The target is a Myroides protein annotated as polyketide cyclase / dehydrase and lipid transport.

Target sequence: MKIETRITIQATKKQIWDVLMDFQEYPNWNPFISHIEGQAVIGMPLFIQLPTMSFKPIVFSNRKERYFSWKGKLLCKGIFDGHHCFTIKQINEGQCEFYHCEEFSGILVPFLKKKLQTETLAGFIAMNKALKEQVEKVHL

Starting binder sequence: DDDTDWILSPRARAALLSALASLRLLDRVDRRGDGPDNRRARRFLRRVLRRSIRIFEAYLFGDDPPQ

Predicted complex (target, then binder):
């Protein structure tokens, strides 16, 4: 099961990346991830606070100004696994597409699917809009 | 259980483990066929599973959990 969202941001890849990776500022702009800390280094844990729960996923990929992702599992692999991804694609000098996606797998996914497709999806959309506003106010 | 990436309340953890246990037991009951004892066991385990999933889901999404 996959959630895919996108938004156009009037900024460069660097401008988006600098906001996305400034974890200390997340409480000031991000309505979905209210707190994030840790090292954005492959294999290192993050601490992530959502509105209702927190978890410690592992950084899976970091490609400066293009792609950042983490993976989390509940108890063990195959129960409820997530791969959370951010992708930045430069469209022209002053415009990017920002992709915010997650792939879910495991035995619990069918039982949670409706809430993932409604409330989690809404959280992604809210974060995308807030990121756009934060990035554009600093540079426009 | 040293690999969990989630910070669960005791109630959420109990609900998760109950849901997983119910799923495992339902798989065993389904392999035994449709005798009267199996049908009763299946109904009971489905109720436990549904309640456990609702409690865990309420933890994840901030709804009020069932009592």
């Amino acid at each position: 099961m996959k959630i895919e969202t996108r938004i156009t941001i009037q900024a460069t890849k660097k401008q988006i990346w600098d906001v996305l990776m400034d974890f200390q500022e997340y409480p000031n702009w991000n309505p979905f991830i209210s707190h994030i800390e840790g090292q954005a280094v492959i294999g290192m844990p993050l601490f992530i606070q959502l509105p209702t729960m927190s978890f410690k996923p592992i950084v899976f990929s970091n490609r400066k100004e293009r792609y950042f992702s983490w993976k989390g599992k509940l108890l063990c692999k195959g129960i409820f696994d997530g791969h959370h991804c951010f992708t930045i694609k430069q469209i022209n000098e002053g415009q990017c597409e920002f992709y915010h996606c997650e792939e879910f797998s495991g035995i619990l996914v069918p039982f949670l699917k409706k809430k993932l497709q409604t409330e989690t999806l809404a959280g992604f959309i809210a974060m995308n809009k807030a990121l756009k506003e934060q990035v554009e106010k600093v540079h426009l | 259980d040293d690999d969990t990436d989630w910070i669960l309340s005791p109630r959420a953890r109990a609900a998760l483990l109950s849901a997983l246990a119910s799923l495992r037991l339902l798989d065993r009951v389904d392999r035994r066929g449709d005798g009267p004892d199996n049908r009763r066991a299946r109904r009971f385990l489905r109720r436990v599973l549904r309640r456990s999933i609702r409690i865990f889901e309420a933890y994840l999404f901030g709804d009020d959990p069932p009592q």

All structures are computed, and each effect comes from comparing predicted interfaces rather than from measurement.

For L20F with F61Q, predicted binding to the target is much lower than for the starting binder. Before the mutations, L20 in the binder's first helix rests against target I79, and F61 in its second helix lies against target K115 and E119. The mutant cannot be placed on the target with confidence. Extra bulk at position 20 or loss of the aromatic ring at 61 could be responsible. The starting binder remains the current lead.

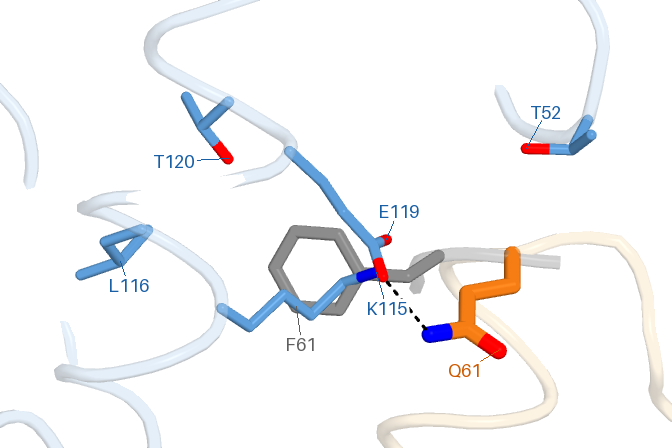
F61Q is shown with target T52, K115, L116, E119 and T120, with the old side chain gray, the new one orange and target residues blue. In every panel, a dashed line is a polar contact in that particular model; the discussion ignores those that don't recur across predictions.

The binder bearing D5S and A41E is predicted to stick to the target better than the current lead. Binder loop residue 5 keeps its backbone hydrogen bonds with target K56 and K73, and as serine it adds a hydrogen bond to the K56 backbone while no longer packing against that residue. A small hydroxyl side chain may suit this close approach to the target's main chain. Position 41, in the second helix, has no stable target contact before or after, but its contribution cannot be separated out. Both mutations are carried forward.

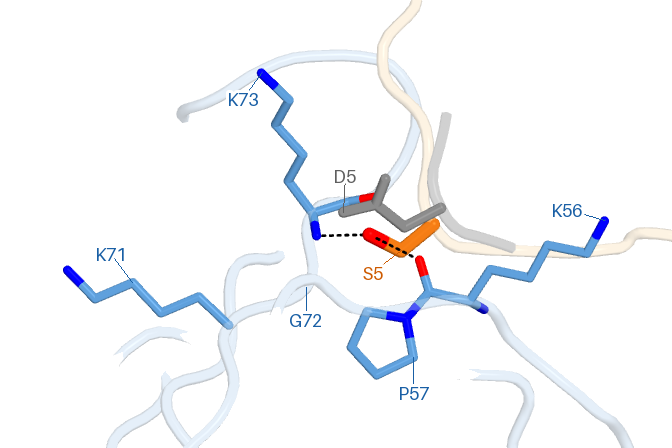
D5S is shown with target K56, P57, K71, G72 and K73.

The binding prediction for F61A is a large loss. The phenylalanine covers target K115 and E119, whereas alanine only grazes T52 and K115. Binder F56 and L60 pick up contacts, but binder E57 and D63 lose their hold on target K115, and binder I7 loses its backbone hydrogen bond to target S54. The ring probably both shields the nonpolar stems of the charged target side chains and steadies the surrounding interface.

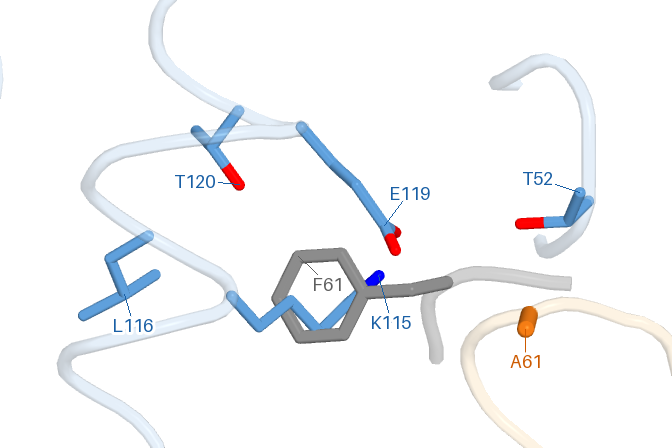
F61A is shown with target T52, K115, L116, E119 and T120.

For E57R with L60D, predicted binding is much lower. In the current lead, both second-helix residues touch target L112, while E57 also meets target K115 and the L60 backbone hydrogen-bonds to target T52. No reliable arrangement emerges for the mutant complex. Burying an aspartate beside a leucine is a plausible cost, although this design does not separate it from the charge reversal at 57.

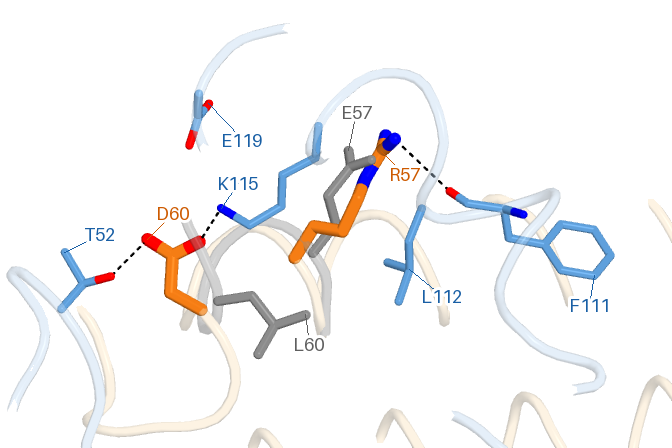
E57R and L60D are shown with target T52, F111, L112, K115 and E119.

The binder bearing T4L and L60W is expected to bind far worse than the current lead. Binder T4 hydrogen-bonds to the backbone of target K73 and L75, whereas leucine has no hydroxyl and makes no lasting contact. W60 leaves target T52 and L112 for M53, L74 and F80, the patch used by binder W6. W6 in turn loses F80, and binder S5 loses some of its contacts. Competition between the tryptophans and a loosened loop may both contribute.

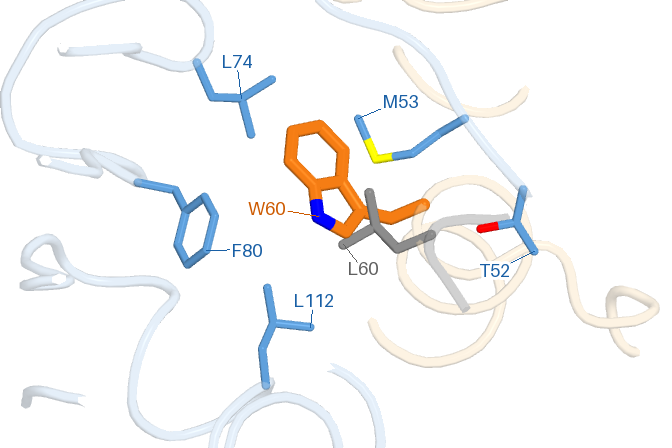
L60W is shown with target T52, M53, L74, F80 and L112.

The computed result for S5Q with F56L is a loss of binding. Of the serine's contacts, Q5 retains only the backbone pairing with target K56. In the second helix, F56 lies against target L74, while the smaller leucine merely brushes L108. New contacts from binder W6 and F61 apparently do not compensate, and either mutation could account for the decline.

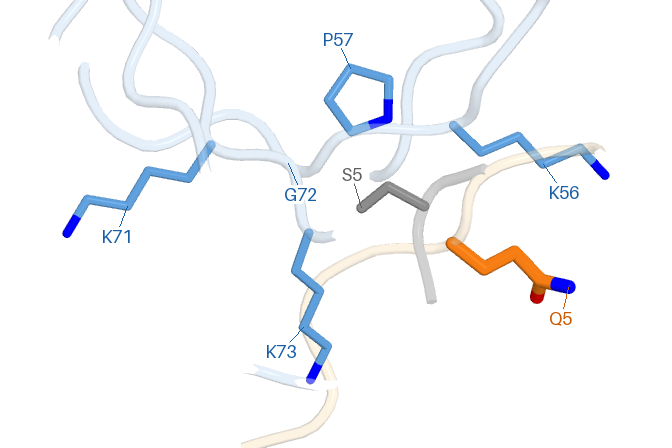
S5Q is shown with target K56, P57, K71, G72 and K73.

For W6M with E57R, predicted binding is higher. Methionine occupies the same hydrophobic patch as tryptophan, formed by target M53, L74 and F80. R57 stays against target L112 and K115 and adds a hydrogen bond to the backbone of F111, plausibly because arginine has the reach and donor groups that glutamate lacks. Binder T4 and F61 also gain contacts, with target L74 and L116 respectively. Neither mutation is isolated, but the result points to L60D as the likelier cause of the earlier loss with E57R. This design becomes the current lead.

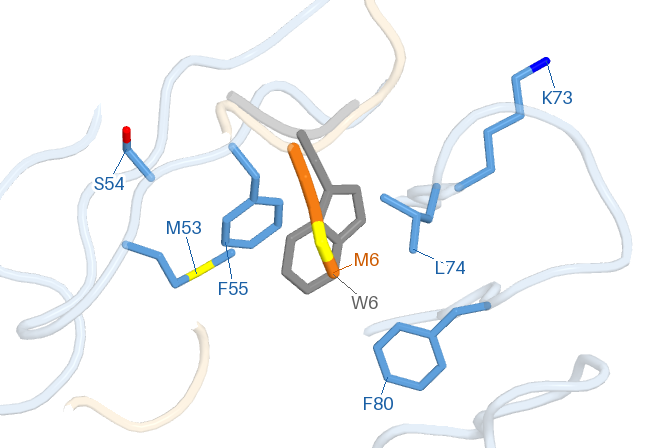
W6M is shown with target M53, S54, F55, K73, L74 and F80.

The binder bearing L20F and L60P is predicted to hold the target far less well than the current lead. The original leucines contact target I79 and L112 respectively, and the mutant has no dependable modelled placement. Proline may distort the end of the second helix. L20F has again accompanied a large loss, but each time with a partner that could explain it.

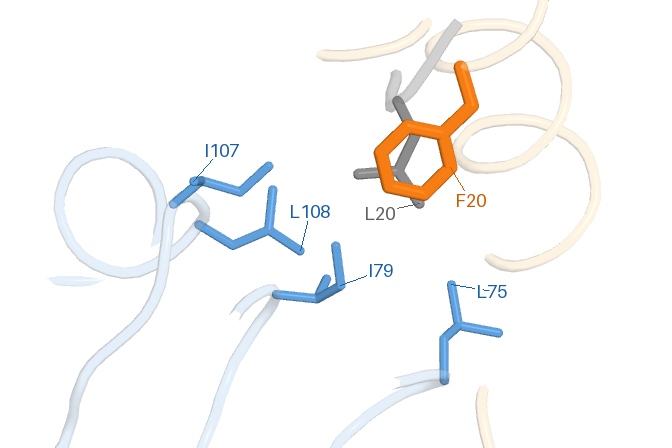
L20F is shown with target L75, I79, I107 and L108.

The binding prediction for S5D with I53M is essentially no change. The restored aspartate sits only loosely by target F55, K56 and K73, without the serine's hydrogen bonds. In the second helix, M53 extends the isoleucine's contact with target F111 to L108 and L112. The effects may offset each other or may both be small. Neither mutation is kept.

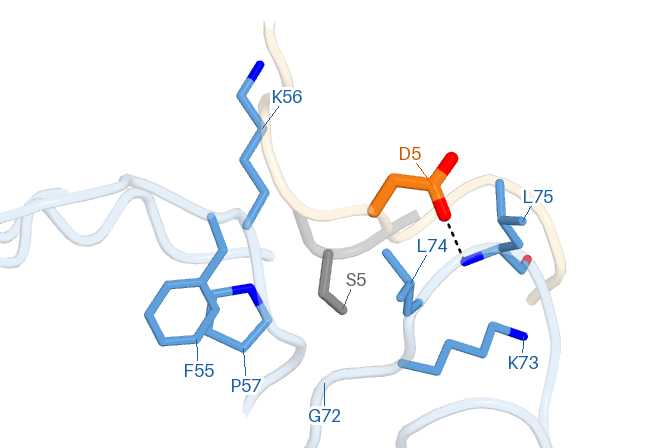
S5D is shown with target residues including F55, K56, G72 and K73.

For L8F with F56R, modelled binding is much lower. In the current lead, loop residue L8 just reaches target L74, and binder F56 sits against that same leucine. The mutant complex is too uncertain to interpret. A charged arginine is probably a poor match for this nonpolar surface, although crowding by F8 cannot be excluded.

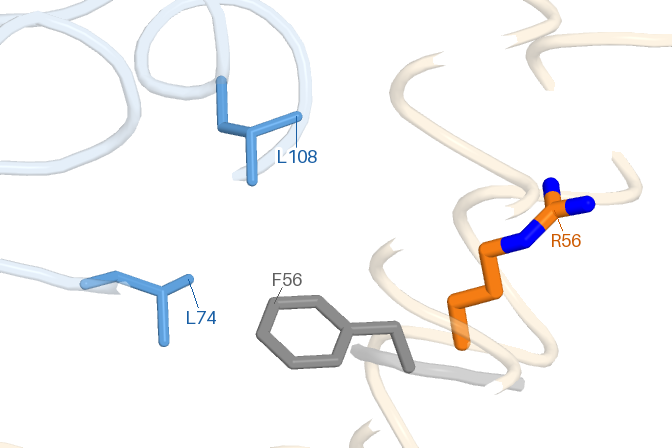
F56R is shown with target L74 and L108.

The binder bearing L16R is predicted to stick far worse than the current lead. L16, in the first helix, nestles against target L74 and L75, and no trustworthy complex is obtained once it is replaced. The likely cause is the cost of placing a long, charged side chain among leucines.

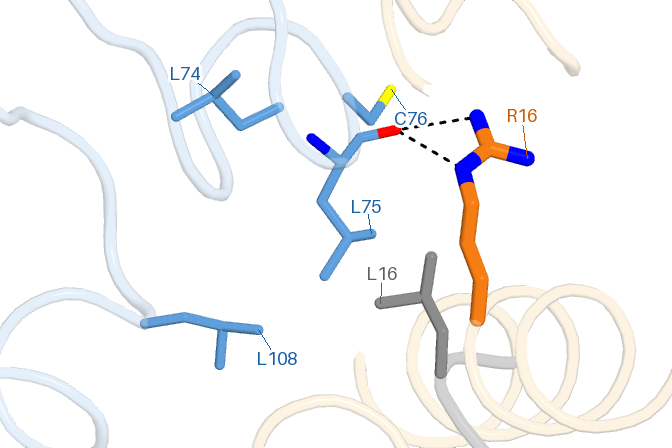
L16R is shown with target L74, L75, C76 and L108.

The computed result for L49P is a large loss of binding. Binder L49 leans on target F111, and proline keeps no consistent contact. Because proline lacks the amide hydrogen needed within a helix, it may also disturb the second helix, which presents binder residues 53 to 61.

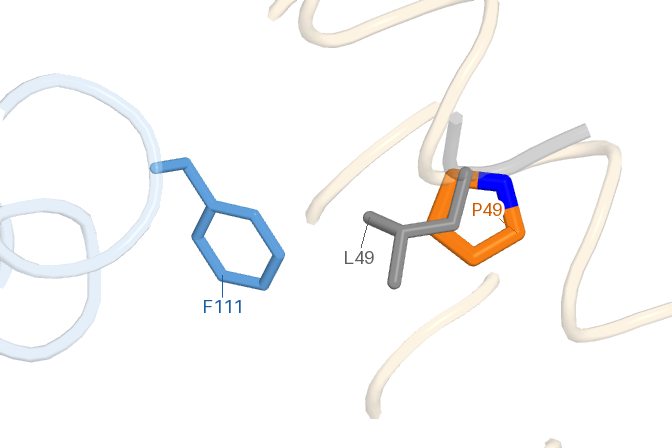
L49P is shown with target F111.

For F61E, predicted binding is much lower. Binder F61 spans target K115, L116 and E119, whereas the glutamate variant cannot be positioned reliably. Repulsion from E119 may contribute, but uncharged alanine also fares badly here, so loss of the large hydrophobic ring is the simpler shared explanation.

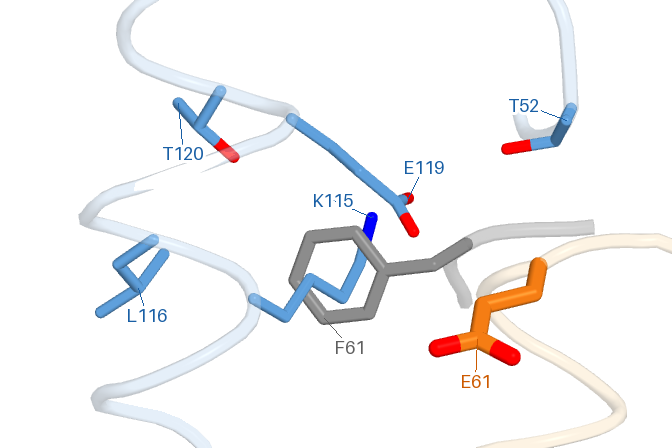
F61E is shown with target T52, K115, L116, E119 and T120.

The binder bearing M6Y is expected to bind better than the current lead. Tyrosine keeps the contacts with target M53, L74 and F80 and adds K73. Binder L8 now settles against target L74, and binder F56 reaches L108, although binder T4 loses its contact with L74 and binder I7 its backbone bond to target S54. A ring with a polar tip may suit a hydrophobic patch bordered by lysine. M6Y is carried forward into the current lead.

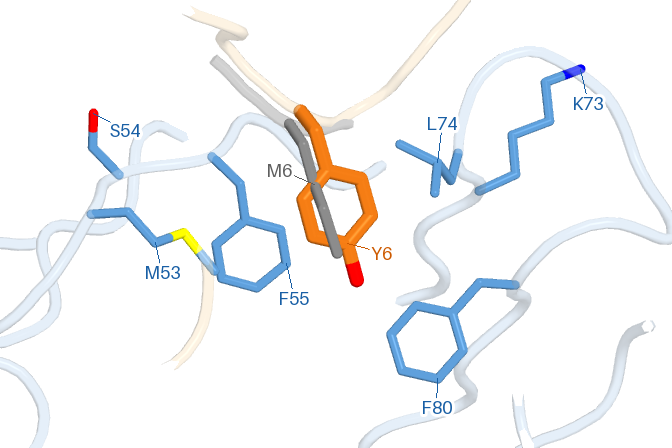
M6Y is shown with target M53, S54, F55, K73, L74 and F80.

The binding prediction for T4S with R28E is no appreciable change. S4 preserves the packing and hydrogen bond with target L75 but drops the bond to the K73 backbone, which suggests that this bond is dispensable. Position 28, in the first helix, has no persistent target contact with either charge. The current lead is retained.

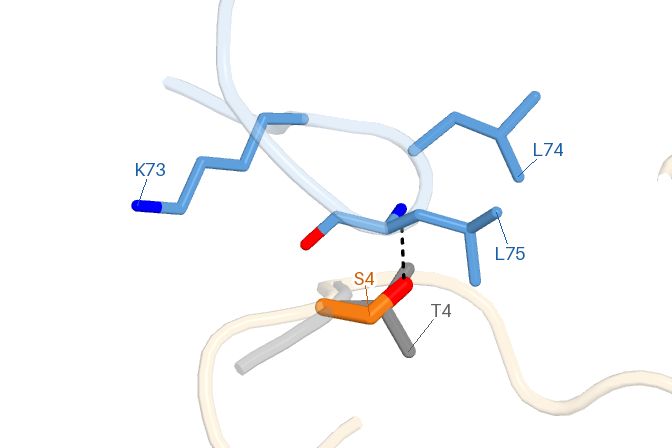
T4S is shown with target K73, L74 and L75.

For L16A with L60M, predicted binding is about steady. A16 only skims target L74 and L75. M60 keeps the backbone hydrogen bond to target T52 and shifts from L112 to F80, while binder F56 moves from target L108 to L112. Unless methionine masks a cost, the tolerance of alanine suggests that L16R suffers from added charge or bulk more than from lost packing. Neither mutation is adopted.

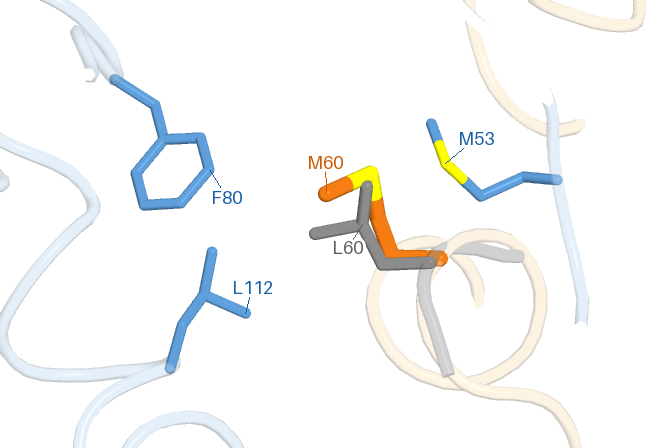
L60M is shown with target M53, F80 and L112.

The binder bearing S22A and I53M is predicted to stick about as well as the current lead. Position 22, in the first helix, forms no regular target contact in either form. Binder M53 touches target L112 as well as F111, but binder F56 loses target L108 and binder R57 loses K115. The longer side chain seems to redistribute packing without a net benefit, and the current lead stands.

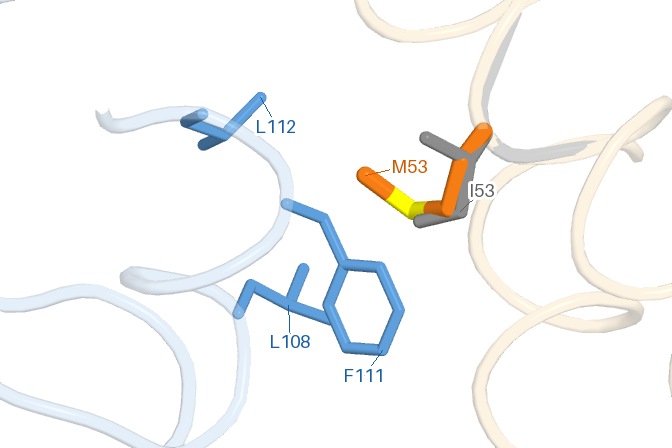
I53M is shown with target L108, F111 and L112.

The computed result for T4S with F56L is little change in binding. S4 again holds target L75, while L56 makes only glancing contact with target L74 and L108. Elsewhere, binder Y6 gains target F55, binder F61 trades target E119 for L112, and binder Y59 loses target M53. The ring at 56 thus appears replaceable here, hinting that S5Q drove the earlier loss with F56L, although the surrounding sequence differs. The mutations are not retained.

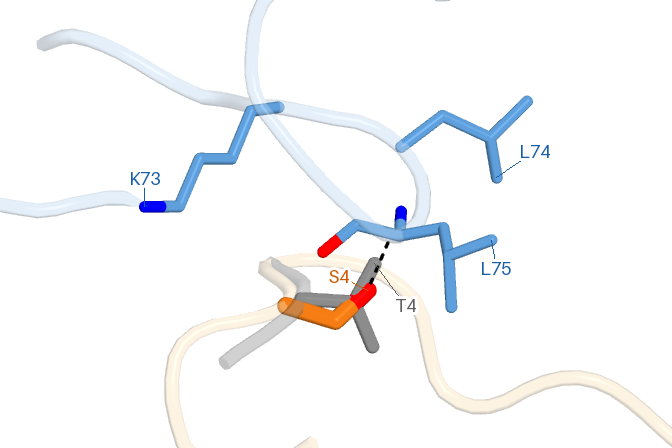
T4S is shown beside target K73, L74 and L75.

For T4S with I53M, modelled binding is roughly unchanged. S4 keeps its hydrogen bond to the backbone of target L75, and binder M53 lies across target F111 and L112. Binder L20 gains target L108 as binder F56 loses it, and binder R57 again parts from target K115. Both mutations look close to neutral, and neither is kept. If I53M is also neutral when paired with S5D, serine's advantage over aspartate at position 5 may be small.

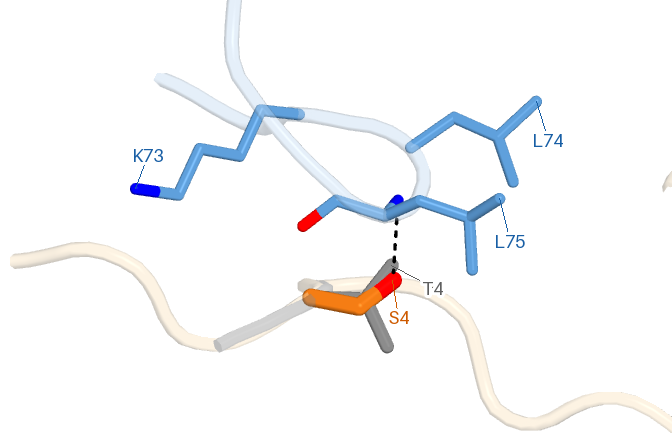
T4S is shown alongside target K73, L74 and L75.

The best design overall carries D5S, W6Y (reached through methionine), A41E and E57R. Its interface is modelled with confidence, and its predicted binding is far better than that of the starting binder.

Final binder sequence: DDDTSYILSPRARAALLSALASLRLLDRVDRRGDGPDNRRERRFLRRVLRRSIRIFRAYLFGDDPPQ

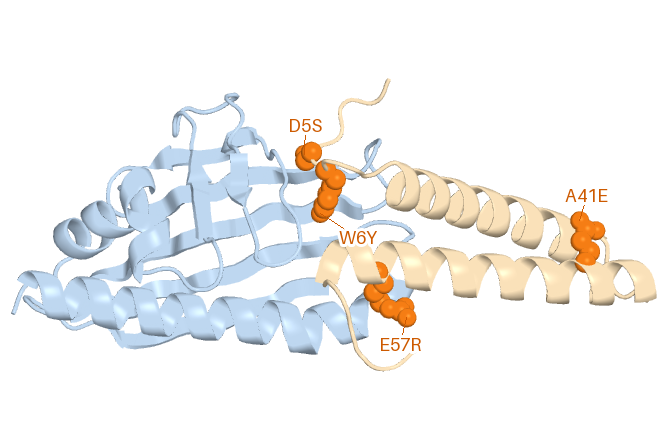
The whole final complex is shown with the target pale blue, the binder pale orange and the side chains that differ from the start as orange spheres.

The predictions favor a binder that joins a hydrogen-bonding loop to a broad hydrophobic face on two helices. In the loop, they favor threonine or serine at position 4 to bond to the backbone of target L75, and a small polar residue such as serine at 5 beside target K56 and K73. Position 6 calls for a large, mostly nonpolar side chain against target M53, L74 and F80, with tyrosine preferred to methionine in a direct comparison.

On the helices, binder L16, L20 and L23 cover target L74, L75, I79, I107 and F111, while binder L49, I53, F56 and L60 cover target F111, L74, L108 and L112. Alanine at 16, methionine at 53 or 60 and leucine at 56 are tolerated in the pairs tested. Binder F61 is strongly favored over target K115, L116 and E119. Arginine at 57, though never tested alone, supplies a hydrogen bond to the backbone of target F111, and binder D64 forms a salt bridge with target K115.

The predictions disfavor arginine at binder position 16, proline at 49 and a small or polar residue at 61. With less certainty, because these mutations come only in pairs, they also argue against leucine at 4, glutamine at 5, phenylalanine at 8 or 20, arginine at 56, and aspartate, proline or tryptophan at 60.